# Two helices on a strand-and-loop face: a binder design run, step by step

The surface at issue is a patch of β-strands and their neighbouring loops on a carboxypeptidase-like protein from Marinilabiliaceae, possibly one domain of a longer protein. The binder is a 78-residue minibinder that lays two helices across it.

Target sequence: MKTFVLSIALVTFSFINTFAGTENPGEPAAVNTCISGIIIDQNTGEALTGVEVKLNGSETKTYTDFDGKFVFNQVKPGKYSVEANIISYQPIVRSVSVNPNELHALNLQLNNVGEE

Starting binder sequence: DDRHRRLLRAYYRLLYLYELLLEKYESLQRMIQSSGDASDADYEELESMQQQLENMERQIEKFERRLERERRRRRHSQ

Here is the predicted structure of the unmutated complex.
């Protein structure tokens, strides 16, 4: 029964040297950026609060704040669609190409289509 | 001032849109309960509406707290 303890000690020594990660200088590092914007009523120019904004391609969504602003953080470079939707307004879809070190700010104008 | 008026307009607009969405949510909910043929899409739409309603409720509460703070500040200045 005492021989099992010695075997365990040898295994733990081998694992200490495996903490080094593999980092290849040729692989592009993911550079996270953001997509932001403001959503307004097209007719009144007033900010729209509570608009659901979906970022198709990353499966995320957010909502506009008091100033009609939205933000998606930690967005990898790539092509996305931004879809904005709230009751009584016609939904809008806008394509966005996200590049490193660029500002991705959208101005979206929603048209009120009434009680439908 | 202009900021206070904008806050009030945004608040009342959000209340109005909230009431419209709540009515549609309850109408869909009744339709699903009365129908034996509700689809997965109907349940997904209901869930989406619930999430939107919950967000609107949180934002309405934030508006109300901010309006109350501004009301106290205006009274304190006078």
């Amino acid at each position: 029964m005492k021989t099992f303890v010695l075997s365990i000690a040898l295994v733990t020594f081998s694992f200490i040297n495996t903490f080094a990660g593999t980092e290849n200088p040729g692989e592009p590092a993911a550079v996270n950026t953001c997509i932001s914007g403001i959503i307004i009523d097209q007719n009144t120019g007033e900010a729209l609060t509570g608009v659901e904004v979906k970022l198709n391609g990353s499966e995320t969504k957010t909502y506009t704040d008091f100033d009609g602003k939205f933000v998606f953080n930690q967005v990898k470079p790539g092509k996305y669609s931004v879809e904005a939707n709230i009751i009584s307004y016609q939904p809008i879809v806008r394509s966005v190409s996200v590049n490193p070190n660029e500002l991705h700010a959208l101005n979206l104008q929603l048209n009120n289509v009434g009680e439908e | 001032d202009d900021r206070h008026r904008r806050l009030l307009r945004a608040y009342y607009r959000l209340l109005y849109l909230y009431e419209l969405l709540l009515e549609k949510y309850e109408s869909l909910q009744r339709m699903i309960q009365s129908s034996g043929d509700a689809s997965d899409a109907d349940y997904e739409e209901l869930e989406s509406m619930q999430q939107q309603l919950e967000n609107m409720e949180r934002q309405i509460e934030k508006f109300e707290r901010r309006l109350e703070r501004e009301r106290r500040r205006r009274r304190h200045s006078q």

Every structure and every verdict on binding below was computed by a model; nothing was measured in an assay.

The patch has three characters. One is greasy: the target's I86 and I87 in a loop, with Y89 close by, and F66 in another loop. One is charged: E46 in a loop, and E52, K54 and K61 on strands. The third is polar and mixed, with T49, G50, Y63 and T64. In the starting design, helix 1 of the binder set L17, L20, L21 and K24 against the target's I87, with L17 also reaching I86 and Y89, while R9 and R13 formed salt bridges with E46. Helix 2 laid Q51, Q52, N55, M56, Q59 and F63 over the strands and F66. Each step below altered one or two binder residues of the best design so far, the incumbent, which at first was the starting design.

## Step 1: Y16H

Y16 sits on helix 1 of the binder, next to L17, but had no lasting contact with the target. The substitution exchanged its large phenol ring for the smaller, more polar imidazole of histidine.

The change is predicted to be tolerated, with no real difference from the incumbent, which stayed in place. H16 found no steady partner on the target either. A position that takes no part in the interface probably has little direct say in binding, whichever ring it carries.

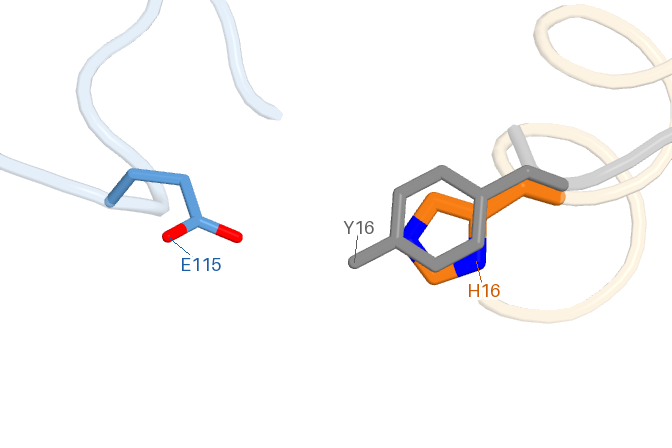
Close-up of Y16H, with the old side chain in gray, the new one in orange and the target's E115 in blue. These views use one predicted model apiece and draw its polar contacts as dashes; the text counts only contacts that most of the models share.

## Step 2: Q51D and K62L

Two substitutions were made together on helix 2. Q51 lay over a strand, where it hydrogen-bonded to the target's K61. K62, near F63, had no steady contact. The first change put a negative charge opposite a lysine; the second replaced a charged side chain with a greasy one.

The pair came out ahead in the prediction and became the new incumbent. D51 formed a salt bridge with K61, and L62 settled against the target's F66. Q59 also gained a hydrogen bond from its side chain to the backbone of G50. Opposite charges at K61 and a nonpolar contact at F66 both plausibly help, but the two changes were never separated, so neither can claim the gain.

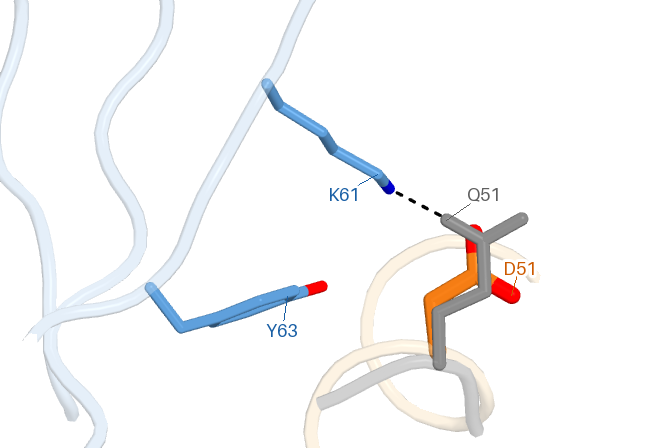
Close-up of Q51D, with the target's K61 and Y63.

## Step 3: N55V

N55, on helix 2, rested against the ring of the target's Y63. Valine is of similar size but nonpolar, so this substitution removed the amide and left a compact greasy group.

The predicted effect is neutral, and the incumbent was kept. V55 still lay against Y63. Around it, Q52 exchanged its contact with E52 for one with Y63 and for hydrogen bonds to the backbones of G50 and N85, while R66 let go of F66. These gains and losses may roughly cancel; at any rate, the amide of N55 does not look essential.

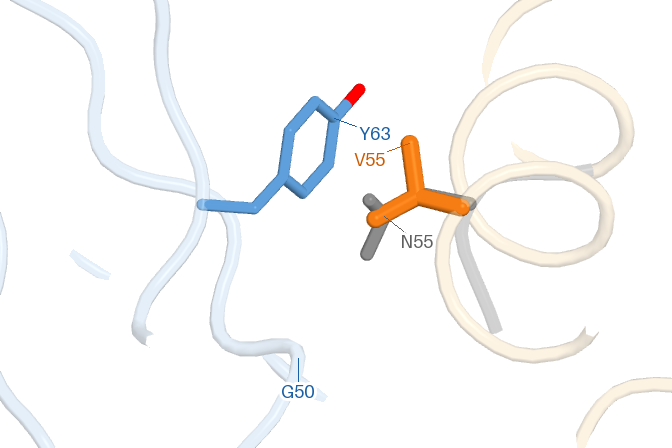
Close-up of N55V, with the target's G50 and Y63.

## Step 4: Q52N

Q52 sits in the middle of helix 2, where it lay against the target's E52. Asparagine carries the same amide on a side chain one carbon shorter.

Affinity is expected to be greatly reduced, so the incumbent stood. N52 made only glancing contact with E52 and Y63, and Q59 lost its hydrogen bond to the backbone of G50, although L7 on helix 1 picked up a contact with F66. Since the chemistry of the group was unchanged, the likely fault is reach: the shorter side chain seems unable to hold this spot.

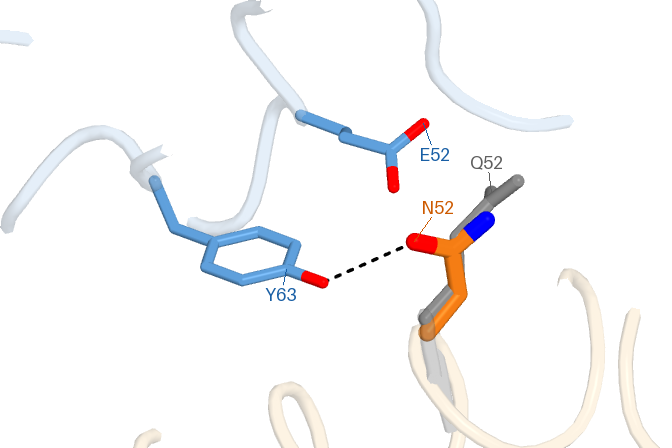
Close-up of Q52N, the old binder laid onto the new pose, with the target's E52 and Y63.

## Step 5: R13M and L17F

Both substitutions fell on helix 1. R13 held a salt bridge with the target's E46 and lay along L48; L17 was buried against I86 and I87. Methionine would give up the charge, and phenylalanine would put a flat, bulkier ring among the isoleucines.

The double variant is predicted to bind far worse, and it was set aside. The model could not place it dependably, so no new contacts can be read for M13 or F17. Losing the positive charge facing E46 is a plausible part of the harm, but the larger ring at 17 may be just as much to blame, and this step cannot tell them apart.

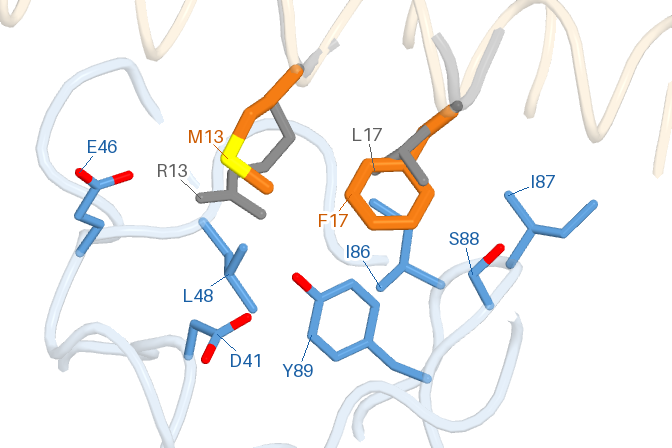
Close-up of R13M and L17F, the variant laid onto the earlier design's pose, with the target's D41, E46, L48, I86, I87, S88 and Y89.

## Step 6: N55W and R66L

Here N55, against Y63, became a large aromatic residue, and R66, further along helix 2 and resting on F66, became a leucine.

Together they are predicted to be severely damaging, and the incumbent remained. Yet W55 touched both Y63 and T64 and hydrogen-bonded to the backbone of T64, and L66 kept its hold on F66. The cost appeared next door: Q59 lost its hydrogen bonds to the backbones of G50 and T64, and Q52 moved off E52 towards G50 and Y63. The bulk of tryptophan may have crowded these neighbours, though the share owed to R66L is unknown.

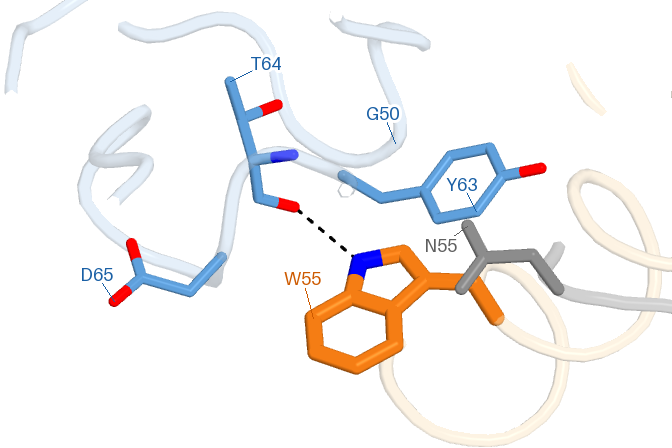
Close-up of N55W, with the target's G50, Y63, T64 and D65.

## Step 7: L21I and D51E

One substitution was made on each helix. L21, on helix 1, lay against the target's I87; isoleucine has the same size but branches closer to the backbone. D51, on helix 2, held the salt bridge with K61; glutamate keeps the charge on a longer arm.

Conservative as they look, the two were far behind the incumbent in the prediction and were not kept. No trustworthy arrangement emerged for either new residue, so their contacts are unknown. Charge was preserved at 51 and greasiness at 21, which leaves shape or length as the likelier trouble, at one position or both.

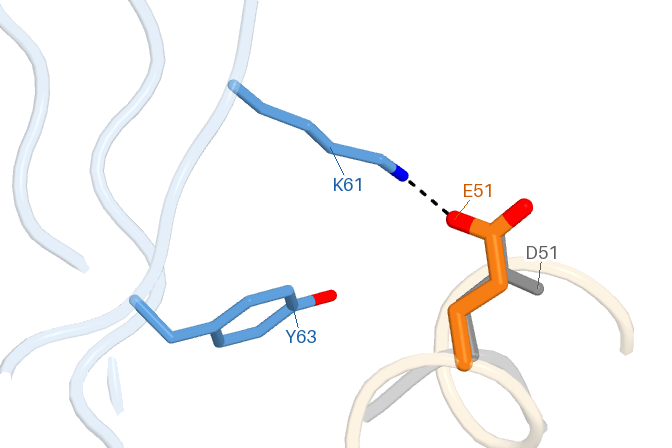
Close-up of D51E, with the target's K61 and Y63.

## Step 8: Q59H and R66Q

Q59, on helix 2, lay against T49 while its side chain hydrogen-bonded to the backbones of G50 and T64. R66 rested on F66. The substitutions gave a ring at 59 and a shorter, uncharged amide at 66.

The predicted effect is plainly negative, and the incumbent held. H59 kept T49 and the backbone of T64 but lost G50, while Q66 no longer had a steady contact at all. Both losses could matter; with the changes made together, they cannot be weighed separately.

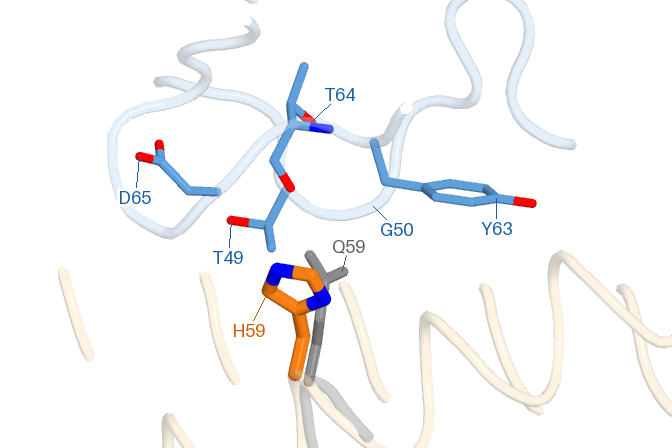
Close-up of Q59H, with the target's T49, G50, Y63, T64 and D65.

## Step 9: N55I and R66V

Position 55, facing Y63, was changed to isoleucine, one carbon larger than the valine of step 3. At 66, valine replaced the long arginine that lay on F66.

This pair is expected to reduce affinity sharply, so the incumbent was unchanged. I55 still met Y63, but V66 only grazed F66, and Q52 again left E52 for Y63 and the backbone of G50. The short valine probably cannot cover F66 as arginine did. Whether that or the isoleucine did the damage is not settled by this step.

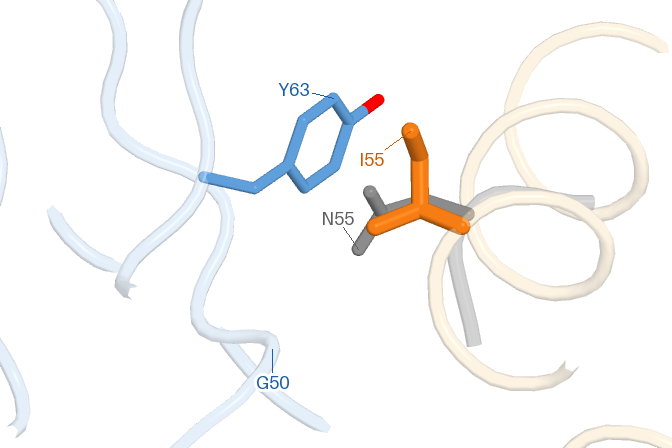
Close-up of N55I, with the target's G50 and Y63.

## Step 10: Q52W

Q52, the residue against E52, was changed again, this time to the largest side chain available.

W52 is predicted to be highly damaging, and the incumbent stayed. The new residue touched E52, Y63, N85 and I86 and hydrogen-bonded to the backbone of G50, a longer list of partners than glutamine had. Q59, however, lost its own bond to G50. More contact did not mean better predicted binding; the bulky ring may simply be too large for a site that a mid-sized polar chain fills well.

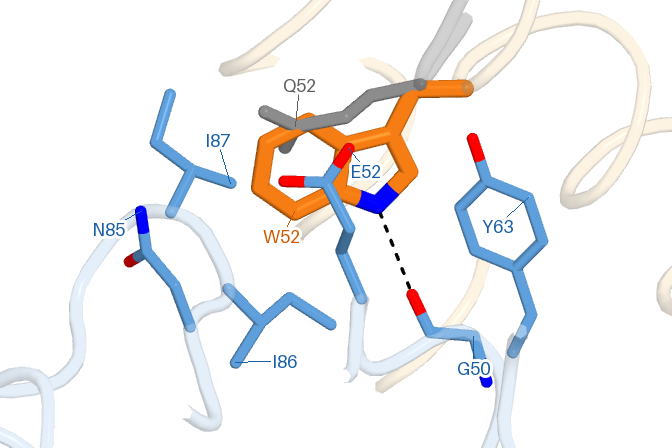
Close-up of Q52W, with the target's G50, E52, Y63, N85, I86 and I87.

## Step 11: L17R

L17, seated on I86 and I87, was replaced alone, by a long, positively charged arginine.

The variant came out far behind in the prediction and was dropped. R17 still lay over both isoleucines, but the whole binder shifted, and on the same helix R9 lost its packing against E46 and R13 its packing against L48. A charge set against a greasy patch is a poor match, which probably explains the disturbance.

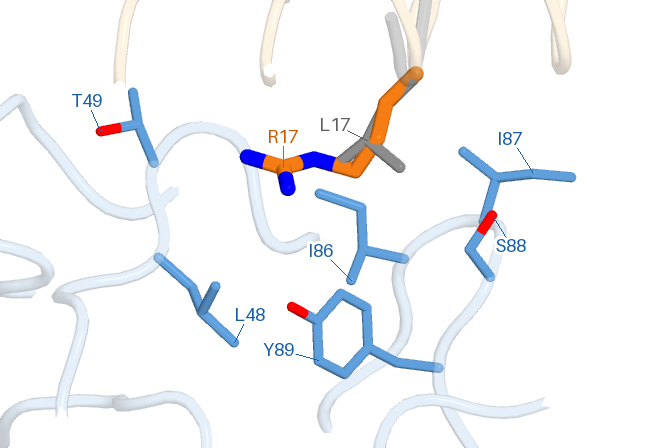
Close-up of L17R, with the target's L48, T49, I86, I87, S88 and Y89.

## Step 12: S48D

S48 lies one helical turn before Q52 on helix 2 and only skimmed the target's E52. Aspartate brought a negative charge to a place with lysines nearby, but with that glutamate nearby too.

The substitution is predicted to be advantageous, and the design carrying it became the incumbent, with D51 and L62 retained. D48 formed salt bridges with K54 and K61, while sitting close to the like charge of E52. Attraction to two lysines presumably outweighs repulsion from one glutamate.

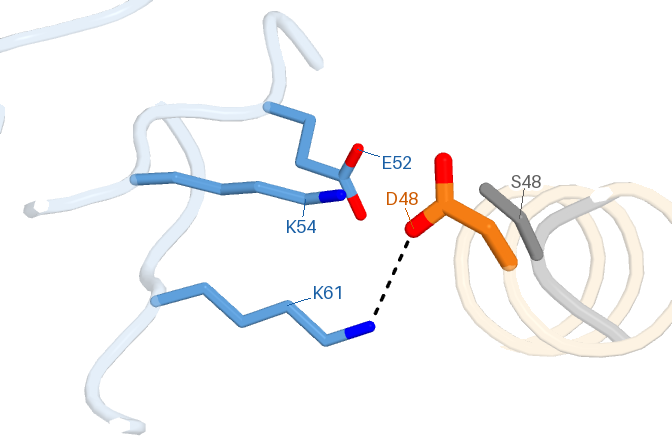
Close-up of S48D, with the target's E52, K54 and K61.

## Step 13: L21N

L21, against I87, was changed by itself to asparagine, which is similar in size but polar.

The predicted effect is strongly negative, and the incumbent was retained. The model gave no reliable placement for N21, so what it touches cannot be said. A polar amide is a poor partner for isoleucine, and that is the likely reason.

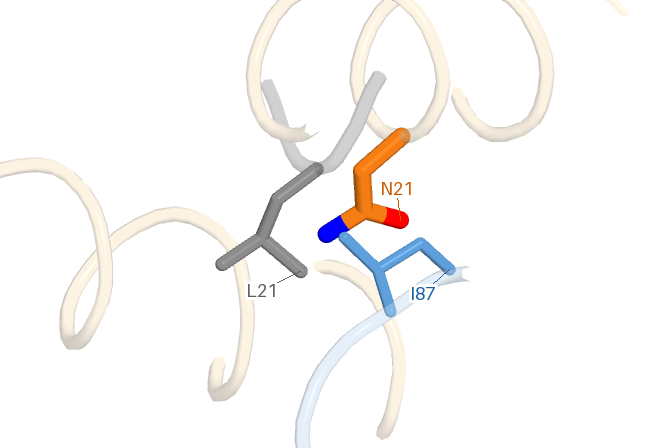
Close-up of L21N, with the target's I87.

## Step 14: E44Q

E44 sits near the start of helix 2 and had no steady contact with the target. Glutamine is nearly the same shape without the negative charge.

Even so, the variant is predicted to bind worse, and the incumbent went forward unaltered. Q44 touched nothing steadily either, so the contacts do not explain the result.

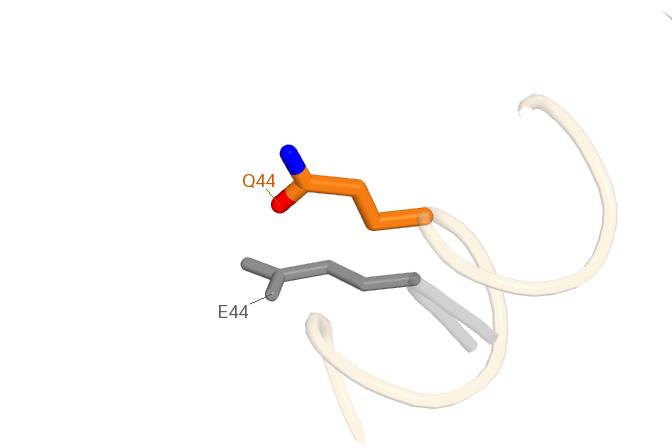
Close-up of E44Q, where no target residue is close enough to be drawn.

## Step 15: D51W

D51, packed against K61 and joined to it by a salt bridge, was replaced alone by tryptophan, which is large, aromatic and uncharged.

It is predicted to be damaging, and the incumbent was not displaced. W51 made only light contact with K61 and Y63. With the negative charge gone, so was the salt bridge, and the ring apparently offered K61 nothing as good.

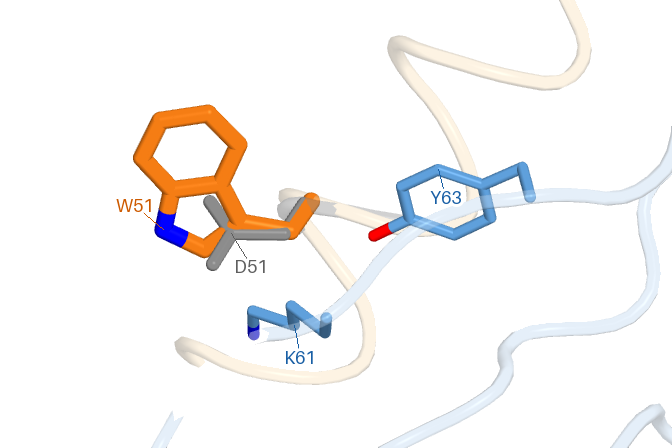
Close-up of D51W, with the target's K61 and Y63.

## Step 16: L22A

L22, on helix 1 beside L21, had no steady contact with the target. Alanine removed most of its side chain.

The prediction showed no meaningful change, and the incumbent carried on. A22 made no steady contact either, in keeping with a position outside the interface.

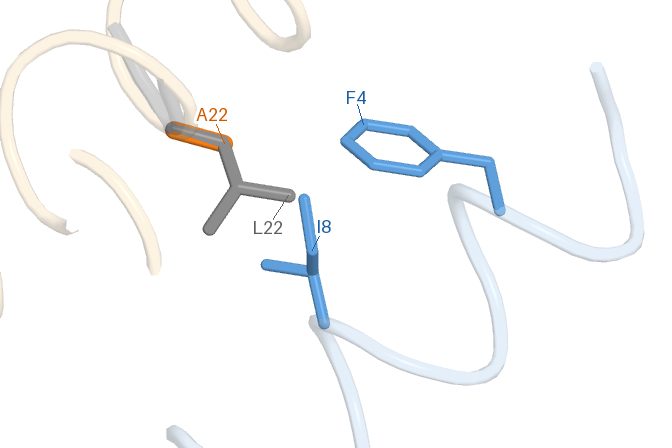
Close-up of L22A, the old binder laid onto the new pose, with the target's F4 and I8.

## Step 17: N55I

Isoleucine returned to position 55, against Y63, this time with R66 left intact.

Affinity is expected to be greatly reduced, and the incumbent was kept. I55 still touched Y63, but D51 lost its packing against K61 and Q52 its contact with E52. On helix 1, R13 gave up its hydrogen bond to the backbone of A47 and turned to D41 and Y89, while L17 gained Y89. Valine was tolerated here, so greasiness alone is not the problem; the extra size of isoleucine may be.

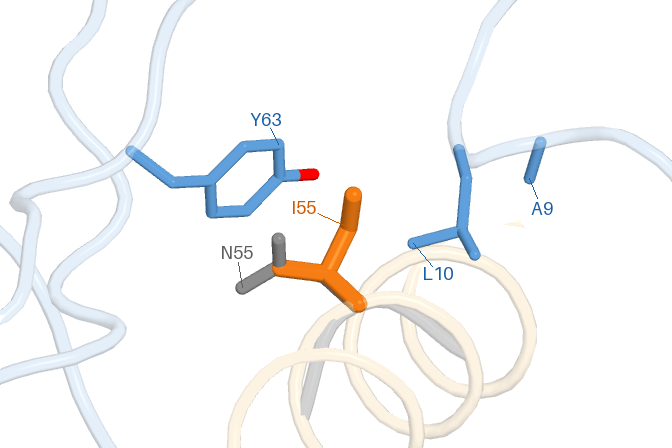
Close-up of N55I, the old binder laid onto the new pose, with the target's A9, L10 and Y63.

## The final design

The best design of the run is the incumbent from step 12, which differs from the start by Q51D, K62L and S48D. It is predicted to bind better than the starting design, through an interface the model places with confidence.

Final binder sequence: DDRHRRLLRAYYRLLYLYELLLEKYESLQRMIQSSGDASDADYEELEDMQDQLENMERQIELFERRLERERRRRRHSQ

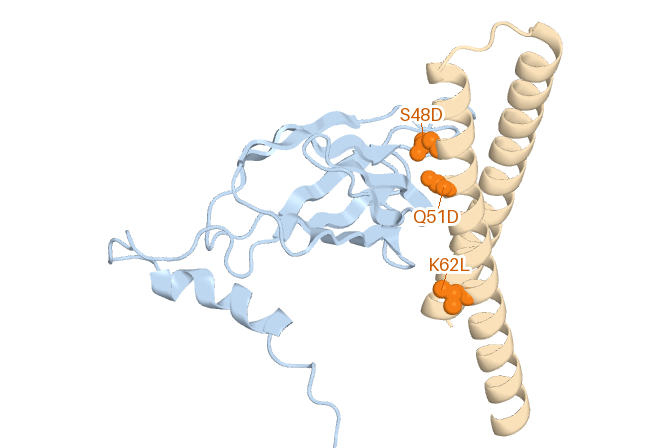
The whole final complex, target in pale blue and binder in pale orange, with the side chains that differ from the start as orange spheres.

## What this target wants from a binder

The predictions favor negative charge over the target's lysines. Aspartate at 48, facing K54 and K61, was favored on its own. Aspartate at 51, facing K61, arrived with K62L, but replacing it with tryptophan alone was unfavorable. Glutamate at 51 remains unjudged, having been tried only alongside L21I.

Against I86 and I87, they favor keeping leucines at 17 and 21. Arginine at 17 and asparagine at 21 each fared very badly alone, so charged or polar groups are best avoided there. Phenylalanine at 17 and isoleucine at 21 were tried only in failing pairs and stay in doubt.

Position 52 seems to need glutamine's middling length: asparagine and tryptophan were both strongly disfavored. Position 55, over Y63, accepted asparagine or valine but not isoleucine, and tryptophan failed there in company with R66L, so bulk looks risky.

Other preferences are less certain. Q59, bonded to the backbones of G50 and T64, and R66, lying on F66, both look worth keeping, but they were changed only in pairs. The same holds for R13, opposite E46, and for the helpful-looking leucine at 62 on F66. Away from the interface, 16 and 22 were permissive, yet E44 was not, a reminder that a residue without contacts is not always free to change.